Biochemist: What surface does this nanobody cover on its target, the YdhG-like domain-containing protein from Eubacteriales?

The target sequence is: MKEQIKEQINSYSVEVVDMFEHLRQLLFDSAPCEPEEKLWAKLPSYYVGKSFVRLIPFKDHINIEAQAALSHKEELTGYKFTPKGMLQIYFRQDIPSEILKRIFAETLAG

The starting nanobody is: QLQLQESGPGLVKPSETLSLTCTVSGGSIDSDDYYWSWIRQPPGKGLEWIGHIYQWGITIYNPSLENRVTISVDTSKNQFSLKLSSVTAADTAVYYCARGFIEDLDTFDFDYRGQGTLVTVSS

Backbone model:
């Protein structure tokens, strides 16, 4: 994990940090090749070519920006989305790992 | 209906600090969806981006200004602010506050912008 991202997420609760690390691992496991990890506008971002996923931590949830997320909305009953289609996962919710693997793979395959 | 209103002194002396506040009404600044921005337009010139802030306090500044600029947010007052230090005549401009979706950061597409306030730097 890049040092700047590690420093940023360590300011959050243990629950948010644990969820961030879990989501990051799912993303790396699902990508067609190793993503480039960097900050874009100071947001943790993961690139394969021009395709990307962003993991944006908040006090009690993480927003996931991934192009394929909205196409799986019906499989994500009980999870909220932002108006522009970021998936929101609160630290007290289950992580929907199987659907997220598909979202990440589809998003990062371009 | 979201509205953004700039406020602050319209006249600032050279070498002093320009200070503006943007008051947000008809919506909440404490939202995960948006970034909040200051932009300016010098007389007869195009728009120049000053910087962005997220409601959780992280800032991104125009590199040409970053040594002189501070942007802050006060979610309890539904406001964000601009301070630009060591001003010169080149900082005379109409200053706008604005909102955009985080997903649109690459394009600087603001969905709401204030009416703007002229700040003149003059001795």
């Amino acid at each position: 994990m890049k040092e700047q991202i590690k420093e940023q997420i360590n300011s959050y609760s243990v629950e948010v940090v644990d969820m961030f690390e879990h989501l990051r691992q799912l993303l790396f496991d699902s990508a067609p090749c190793e993503p480039e990890e960097k900050l874009w506008a100071k947001l943790p971002s993961y690139y394969v070519g021009k395709s990307f996923v962003r993991l944006i931590p908040f006090k009690d949830h993480i927003n996931i920006e991934a192009q394929a997320a909205l196409s799986h909305k019906e499989e994500l009953t009980g999870y909220k989305f932002t108006p522009k289609g970021m998936l929101q996962i609160y630290f007290r919710q289950d992580i929907p790992s199987e659907i997220l693997k598909r979202i990440f793979a589809e998003t990062l395959a371009g | 209906q979201l509205q953004l209103q700039e406020s602050g002194p319209g006249l600032v002396k050279p070498s002093e600090t320009l200070s503006l506040t943007c008051t947000v009404s008809g919506g909440s600044i404490d939202s995960d969806d948006y970034y909040w921005s200051w932009i300016r337009q010098p007389p007869g010139k195009g728009l120049e981006w000053i910087g962005h802030i997220y409601q959780w306090g992280i800032t991104i500044y125009n590199p040409s200004l970053e040594n002189r600029v501070t942007i802050s947010v006060d979610t309890s007052k539904n406001q964000f602010s601009l301070k630009l230090s060591s001003v010169t005549a080149a900082d005379t401009a109409v200053y706008y506050c604005a909102r955009g979706f985080i997903e649109d950061l690459d394009t600087f597409d603001f969905d709401y912008r204030g009416q703007g306030t002229l700040v003149t730097v003059s001795s």

Structural biologist: It covers several strands and their neighboring loops, where the target's hydrophobic W40, L43, F58 and M86 mix with polar H61, E65 and K84. Numbering is sequential along each chain, with no antibody scheme. All structures and outcomes here are computed rather than measured, so real binding may differ.

Biochemist: How does the first candidate fare, with I60F in CDR2 and F101D and I102Y in CDR3?

Structural biologist: It is a poorer predicted binder than the start, our baseline. Originally, I60 rests against the target's A41 and K42, F101 against its K84 and I102 against its M86. The edits add bulk and a charge, but the candidate cannot be placed reliably, and no single edit can be blamed.

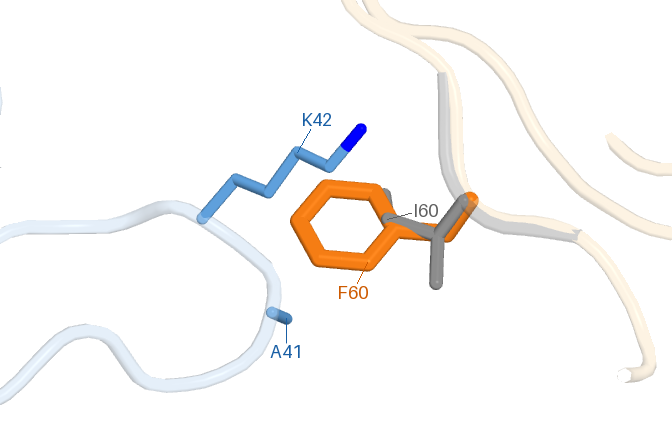
I60F is overlaid on the baseline pose near target A41 and K42, with the old side chain gray, the new one orange and target residues blue. Throughout, dashed lines are the polar contacts of just the one model drawn; some don't hold up in repeat predictions, and the text doesn't count them.

Biochemist: What about Y54H, D104N and D106N?

Structural biologist: That makes a far poorer predicted binder. In the baseline, Y54 hydrogen-bonds to the backbone of target A41, D104 forms a salt bridge with target K84, and D106 hydrogen-bonds to target W40. The new contacts are uncertain, but shortening the tyrosine or removing two negative charges could disrupt those links.

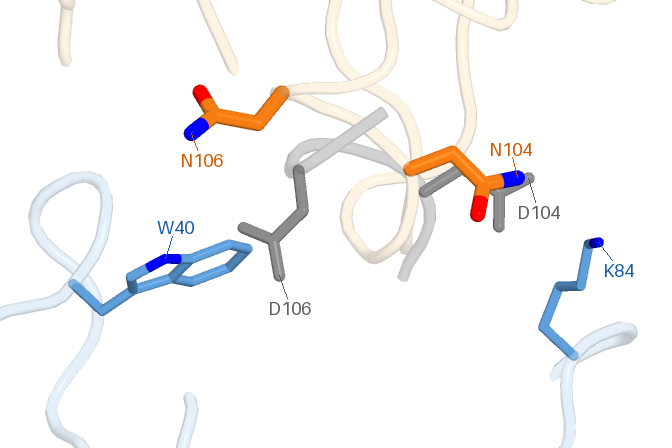
D106N and D104N are overlaid on the baseline pose beside target W40 and K84.

Biochemist: And I102W alone?

Structural biologist: This candidate is a much poorer predicted binder. I102 makes a hydrophobic contact with target M86. Tryptophan is also hydrophobic, so its large, rigid ring may simply not fit, though there is no dependable pose to confirm that.

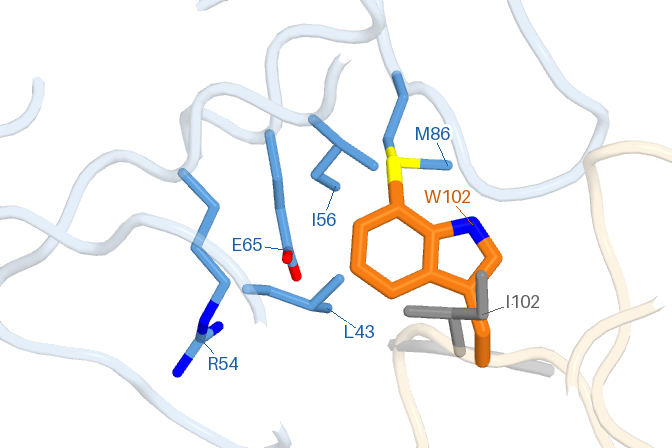
I102W is shown among target L43, R54, I56, E65 and M86.

Biochemist: What does E103D do, next along CDR3?

Structural biologist: It gives a poorer predicted binder. E103 lies against the target's E65, K84 and M86, whereas the aspartate's placement is unresolved. The charge is unchanged and the side chain is one carbon shorter, which suggests that reach matters.

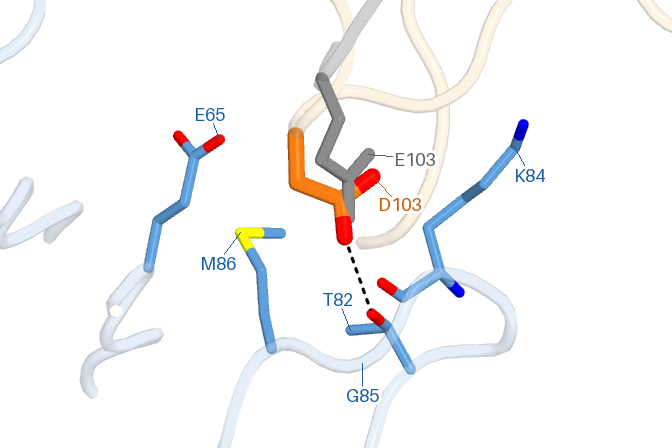
E103D is shown with target E65, T82, K84 and M86.

Biochemist: Suppose E103D comes with I58L and F101H?

Structural biologist: The result is again a poorer predicted binder than the baseline, with no trustworthy pose. I58 normally touches the target's Q8 and K42, and F101 its K84. Since E103D is unfavorable alone, this says little about the other two edits.

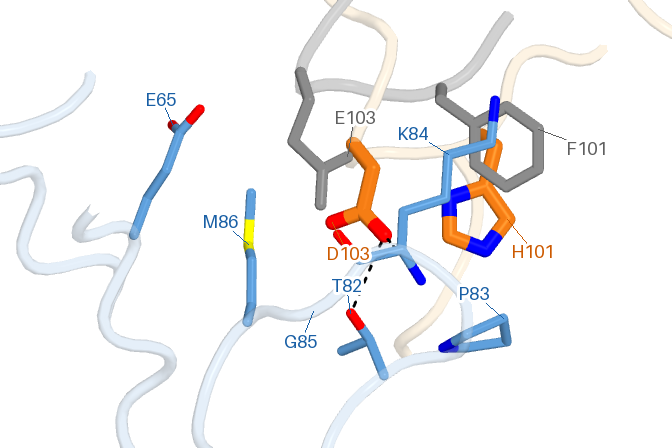
E103D and F101H appear near target E65, P83, K84 and M86.

Biochemist: How about D32I, Q55M and E103R, one in each CDR?

Structural biologist: Together they yield a far poorer predicted binder, whose position is unclear. Isoleucine cannot make D32's hydrogen bond to target H61, and arginine would bring positive charge near target K84. Either could hurt, while Q55 only grazes target F58 to begin with.

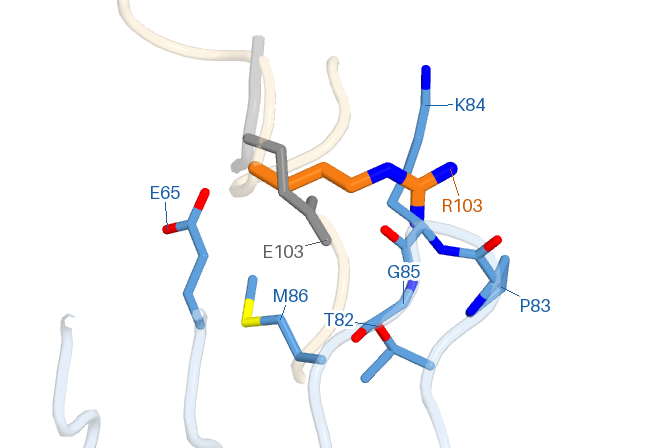
E103R is overlaid on the baseline pose near target E65, K84 and M86.

Biochemist: What happens with I60N in CDR2?

Structural biologist: This is a better predicted binder. Like isoleucine, asparagine sits against the target's A41 and K42, but it also hydrogen-bonds to the A41 backbone. That loop seems to reward a polar partner for its main chain. I60N joins the baseline.

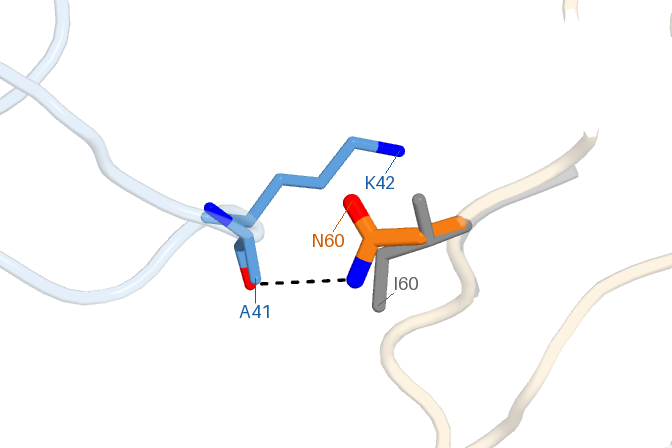
I60N is shown beside target A41 and K42.

Biochemist: On that baseline, what does D32E do in CDR1?

Structural biologist: It produces a better predicted binder and is kept too. Both acids touch target F58, but the hydrogen bonds shift from the target's H61 and Q88 to its H61 and N63. The longer side chain may reach this polar patch more comfortably. Elsewhere, I102 regains contact with target M86, while W56 loses target I56 and N60 loses target K42.

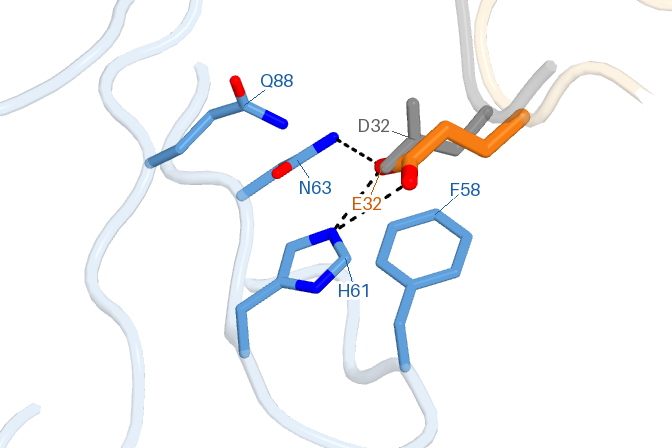
D32E is shown with target F58, H61, N63 and Q88.

Biochemist: And W56D in CDR2?

Structural biologist: The candidate is a far poorer predicted binder. W56 lies against target F58, one aromatic group on another. Aspartate would put a small, charged group on that hydrophobic surface, a plausible reason why no convincing pose emerges.

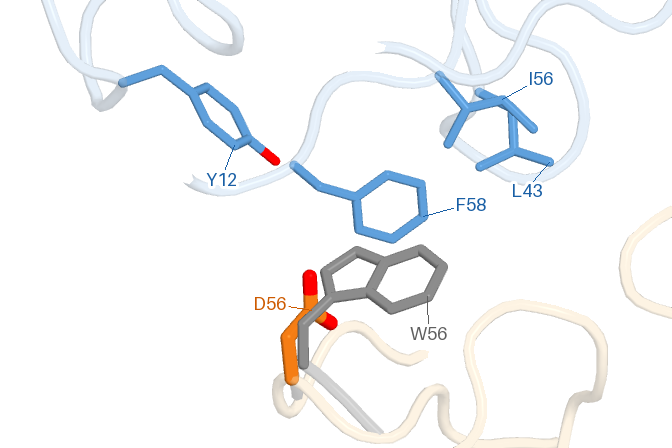
W56D is overlaid on the baseline pose among target Y12, L43, I56 and F58.

Biochemist: What comes of F108Q in CDR3?

Structural biologist: A better predicted binder, which becomes the baseline. Neither phenylalanine nor glutamine touches the target consistently here, so the contacts don't explain the gain.

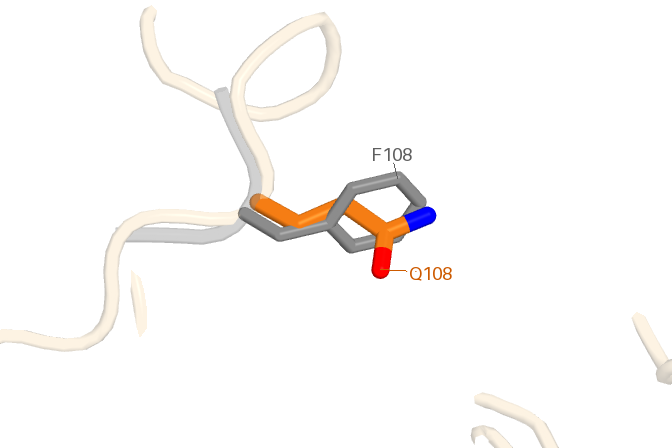
F108Q is shown with no target residue close enough to draw.

Biochemist: How does Y54I in CDR2 compare?

Structural biologist: It is a much poorer predicted binder and has no reliable placement. Y54 both leans on target L43 and hydrogen-bonds to the backbone of target A41. Isoleucine stays hydrophobic but lacks the ring and hydroxyl that probably let tyrosine do both jobs.

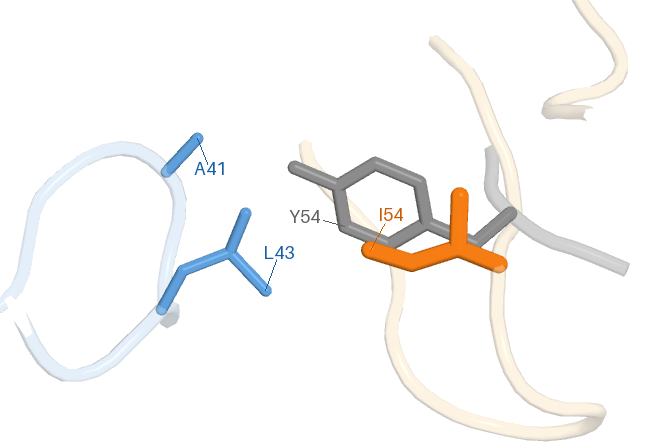
Y54I is shown beside target A41 and L43.

Biochemist: What about T107K in CDR3?

Structural biologist: Predicted binding is about the same. Neither side chain makes a lasting target contact, so the added charge apparently finds no partner. The baseline keeps T107.

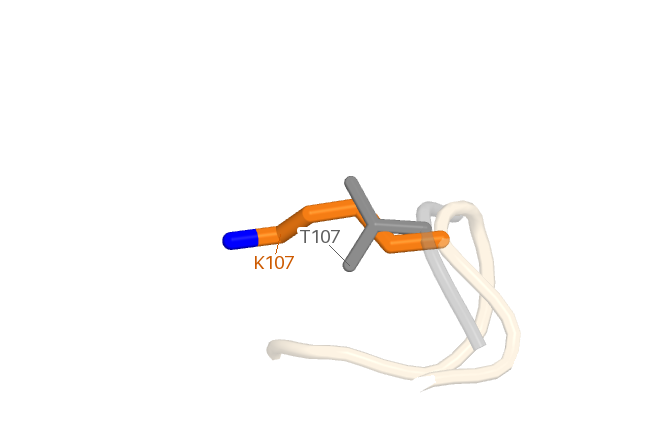
T107K appears without any target residue in drawing range.

Biochemist: And Y34F in CDR1?

Structural biologist: It is a comparable predicted binder, and the baseline stays as it is. Neither ring engages the target steadily, which suggests the hydroxyl matters little in this setting.

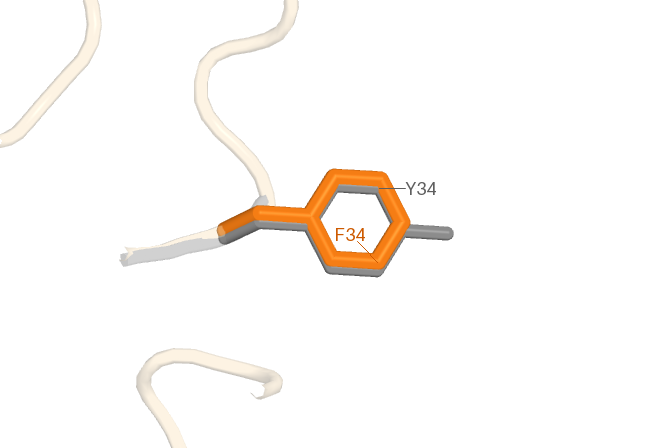
Y34F is shown with no target residue near enough to include.

Biochemist: What do Y54Q, F101Y and E103L do together?

Structural biologist: They make a far poorer predicted binder, with uncertain contacts. Y54Q removes the ring beside target L43, and F101Y adds a hydroxyl near target K84. Leucine lacks E103's charge and cannot form the hydrogen bond it now makes to target T82. The result fits earlier losses at binder positions 54 and 103 without separating them.

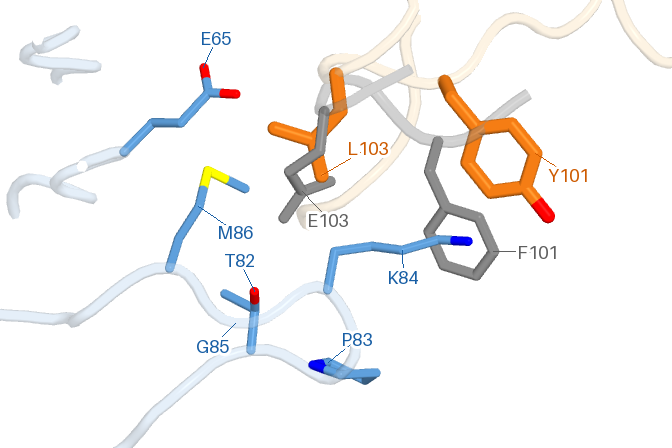
E103L and F101Y are shown near target E65, T82, K84 and M86.

Biochemist: How does I102D fare?

Structural biologist: It is a much poorer predicted binder. Its pose is unresolved, but a charge would replace the hydrophobic contact with target M86. Taken with I102W, that suggests this position needs a nonpolar side chain of moderate size.

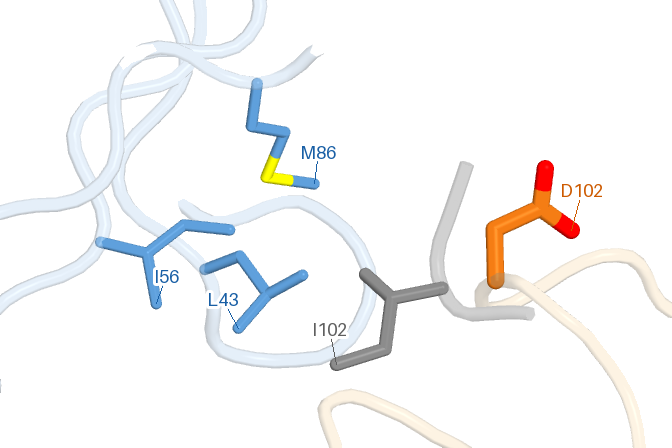
I102D is overlaid on the baseline pose near target L43, I56 and M86.

Biochemist: Back in CDR2, what about N60S?

Structural biologist: Serine gives a poorer predicted binder, so N60 stays. It still touches target A41 but loses both the backbone hydrogen bond and the contact with target K42, presumably because it is too short. W56 recovers its contact with target I56, which does not make up the difference.

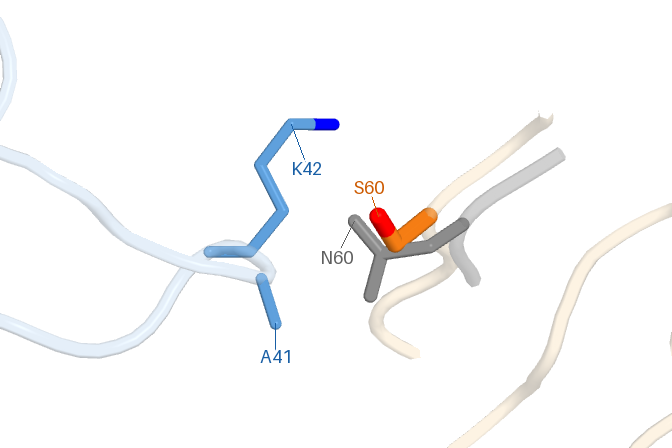
N60S is shown next to target A41 and K42.

Biochemist: And a candidate with H52F, N60L and E103H?

Structural biologist: That one is a poorer predicted binder. Binder position 52 only brushes target A41 either way. Leucine still lies against the target's A41 and K42 but loses the hydrogen bond. H103 trades glutamate's contacts for packing against target F52 and a hydrogen bond to target E65.

Meanwhile, the binder's D33 moves from target P83 to target T82 and K84, and D104 loses its salt bridge to that lysine. The lost polar links may outweigh the new ones.

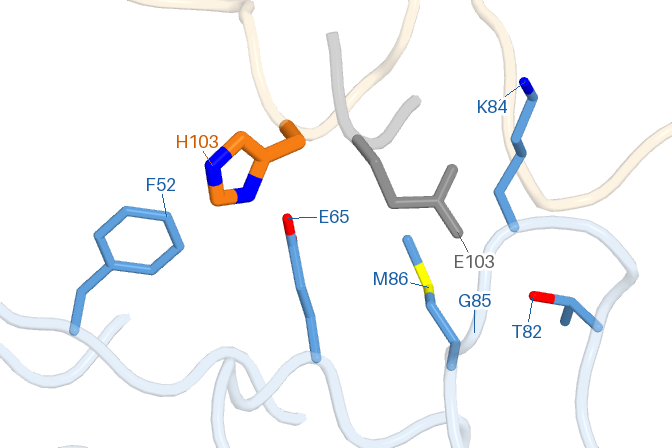
E103H is shown with target F52, E65, T82, K84 and M86.

Biochemist: What happens when Y34F is combined with Q55S and F101A?

Structural biologist: The combination is a better predicted binder, and all three edits are kept. F101 rests on target K84 in the baseline. A101 hardly reaches it, and F34 now lies against it instead. Binder position 55 has no consistent contact before or after.

D33 leaves target P83 and hydrogen-bonds to target T82 and the K84 backbone, while E103 loses its hydrogen bond to T82 and its packing on K84. Since Y34F alone changes little, the smaller alanine may make room for CDR1, but no candidate isolates that effect.

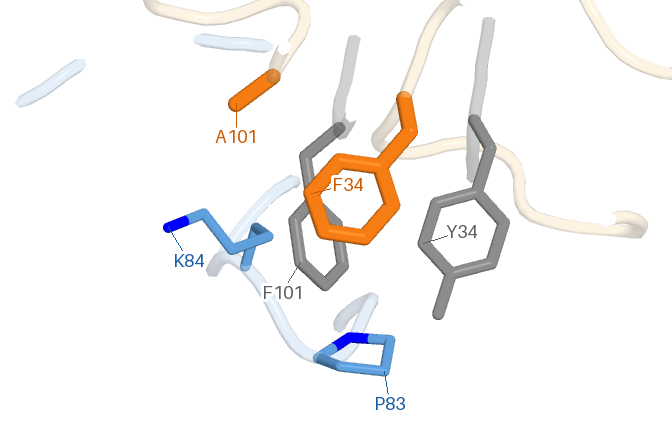
F101A and Y34F are shown beside target P83 and K84.

Biochemist: Which design is best overall?

Structural biologist: That last candidate, a far better predicted binder than the start, with a confidently modelled interface. It carries D32E, Y34F, Q55S, I60N, F101A and F108Q.

Its sequence is: QLQLQESGPGLVKPSETLSLTCTVSGGSIDSEDFYWSWIRQPPGKGLEWIGHIYSWGITNYNPSLENRVTISVDTSKNQFSLKLSSVTAADTAVYYCARGAIEDLDTQDFDYRGQGTLVTVSS

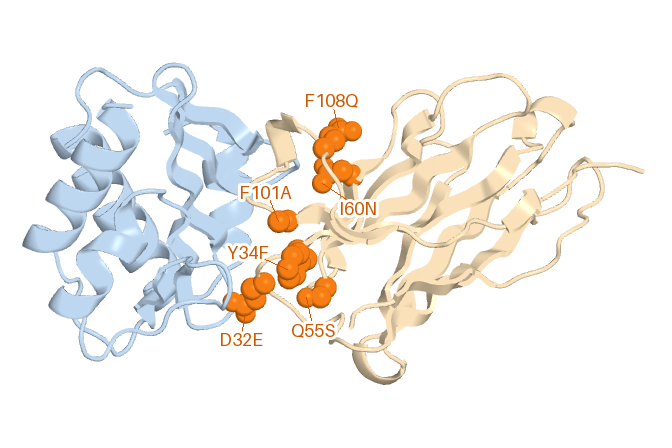
The whole final complex shows the target in pale blue and the binder in pale orange, with side chains that differ from the start as orange spheres.

Biochemist: So what does this target want from a binder?

Structural biologist: In CDR1, the predictions favor glutamate at 32, which in the final model hydrogen-bonds to the target's H61, N63 and Q88, with D33 and an aromatic F34 against its K84 loop. In CDR2, they favor tyrosine at 54 for target A41 and L43, tryptophan at 56 for target F58, and asparagine at 60 to reach the target's A41 backbone.

In CDR3, they favor a medium hydrophobic residue at 102 against target L43 and M86, and glutamate at 103, which ends up salt-bridged to target K84. D106 hydrogen-bonds to the target's W40 and Y47 and pairs with its R54, though it is never edited alone. A small residue suits 101, at least alongside F34 and S55.

They argue against aspartate at the binder's hydrophobic positions 56 and 102, a bulky ring at 102, losing the tyrosine at 54, and shortening or removing the acid at 103.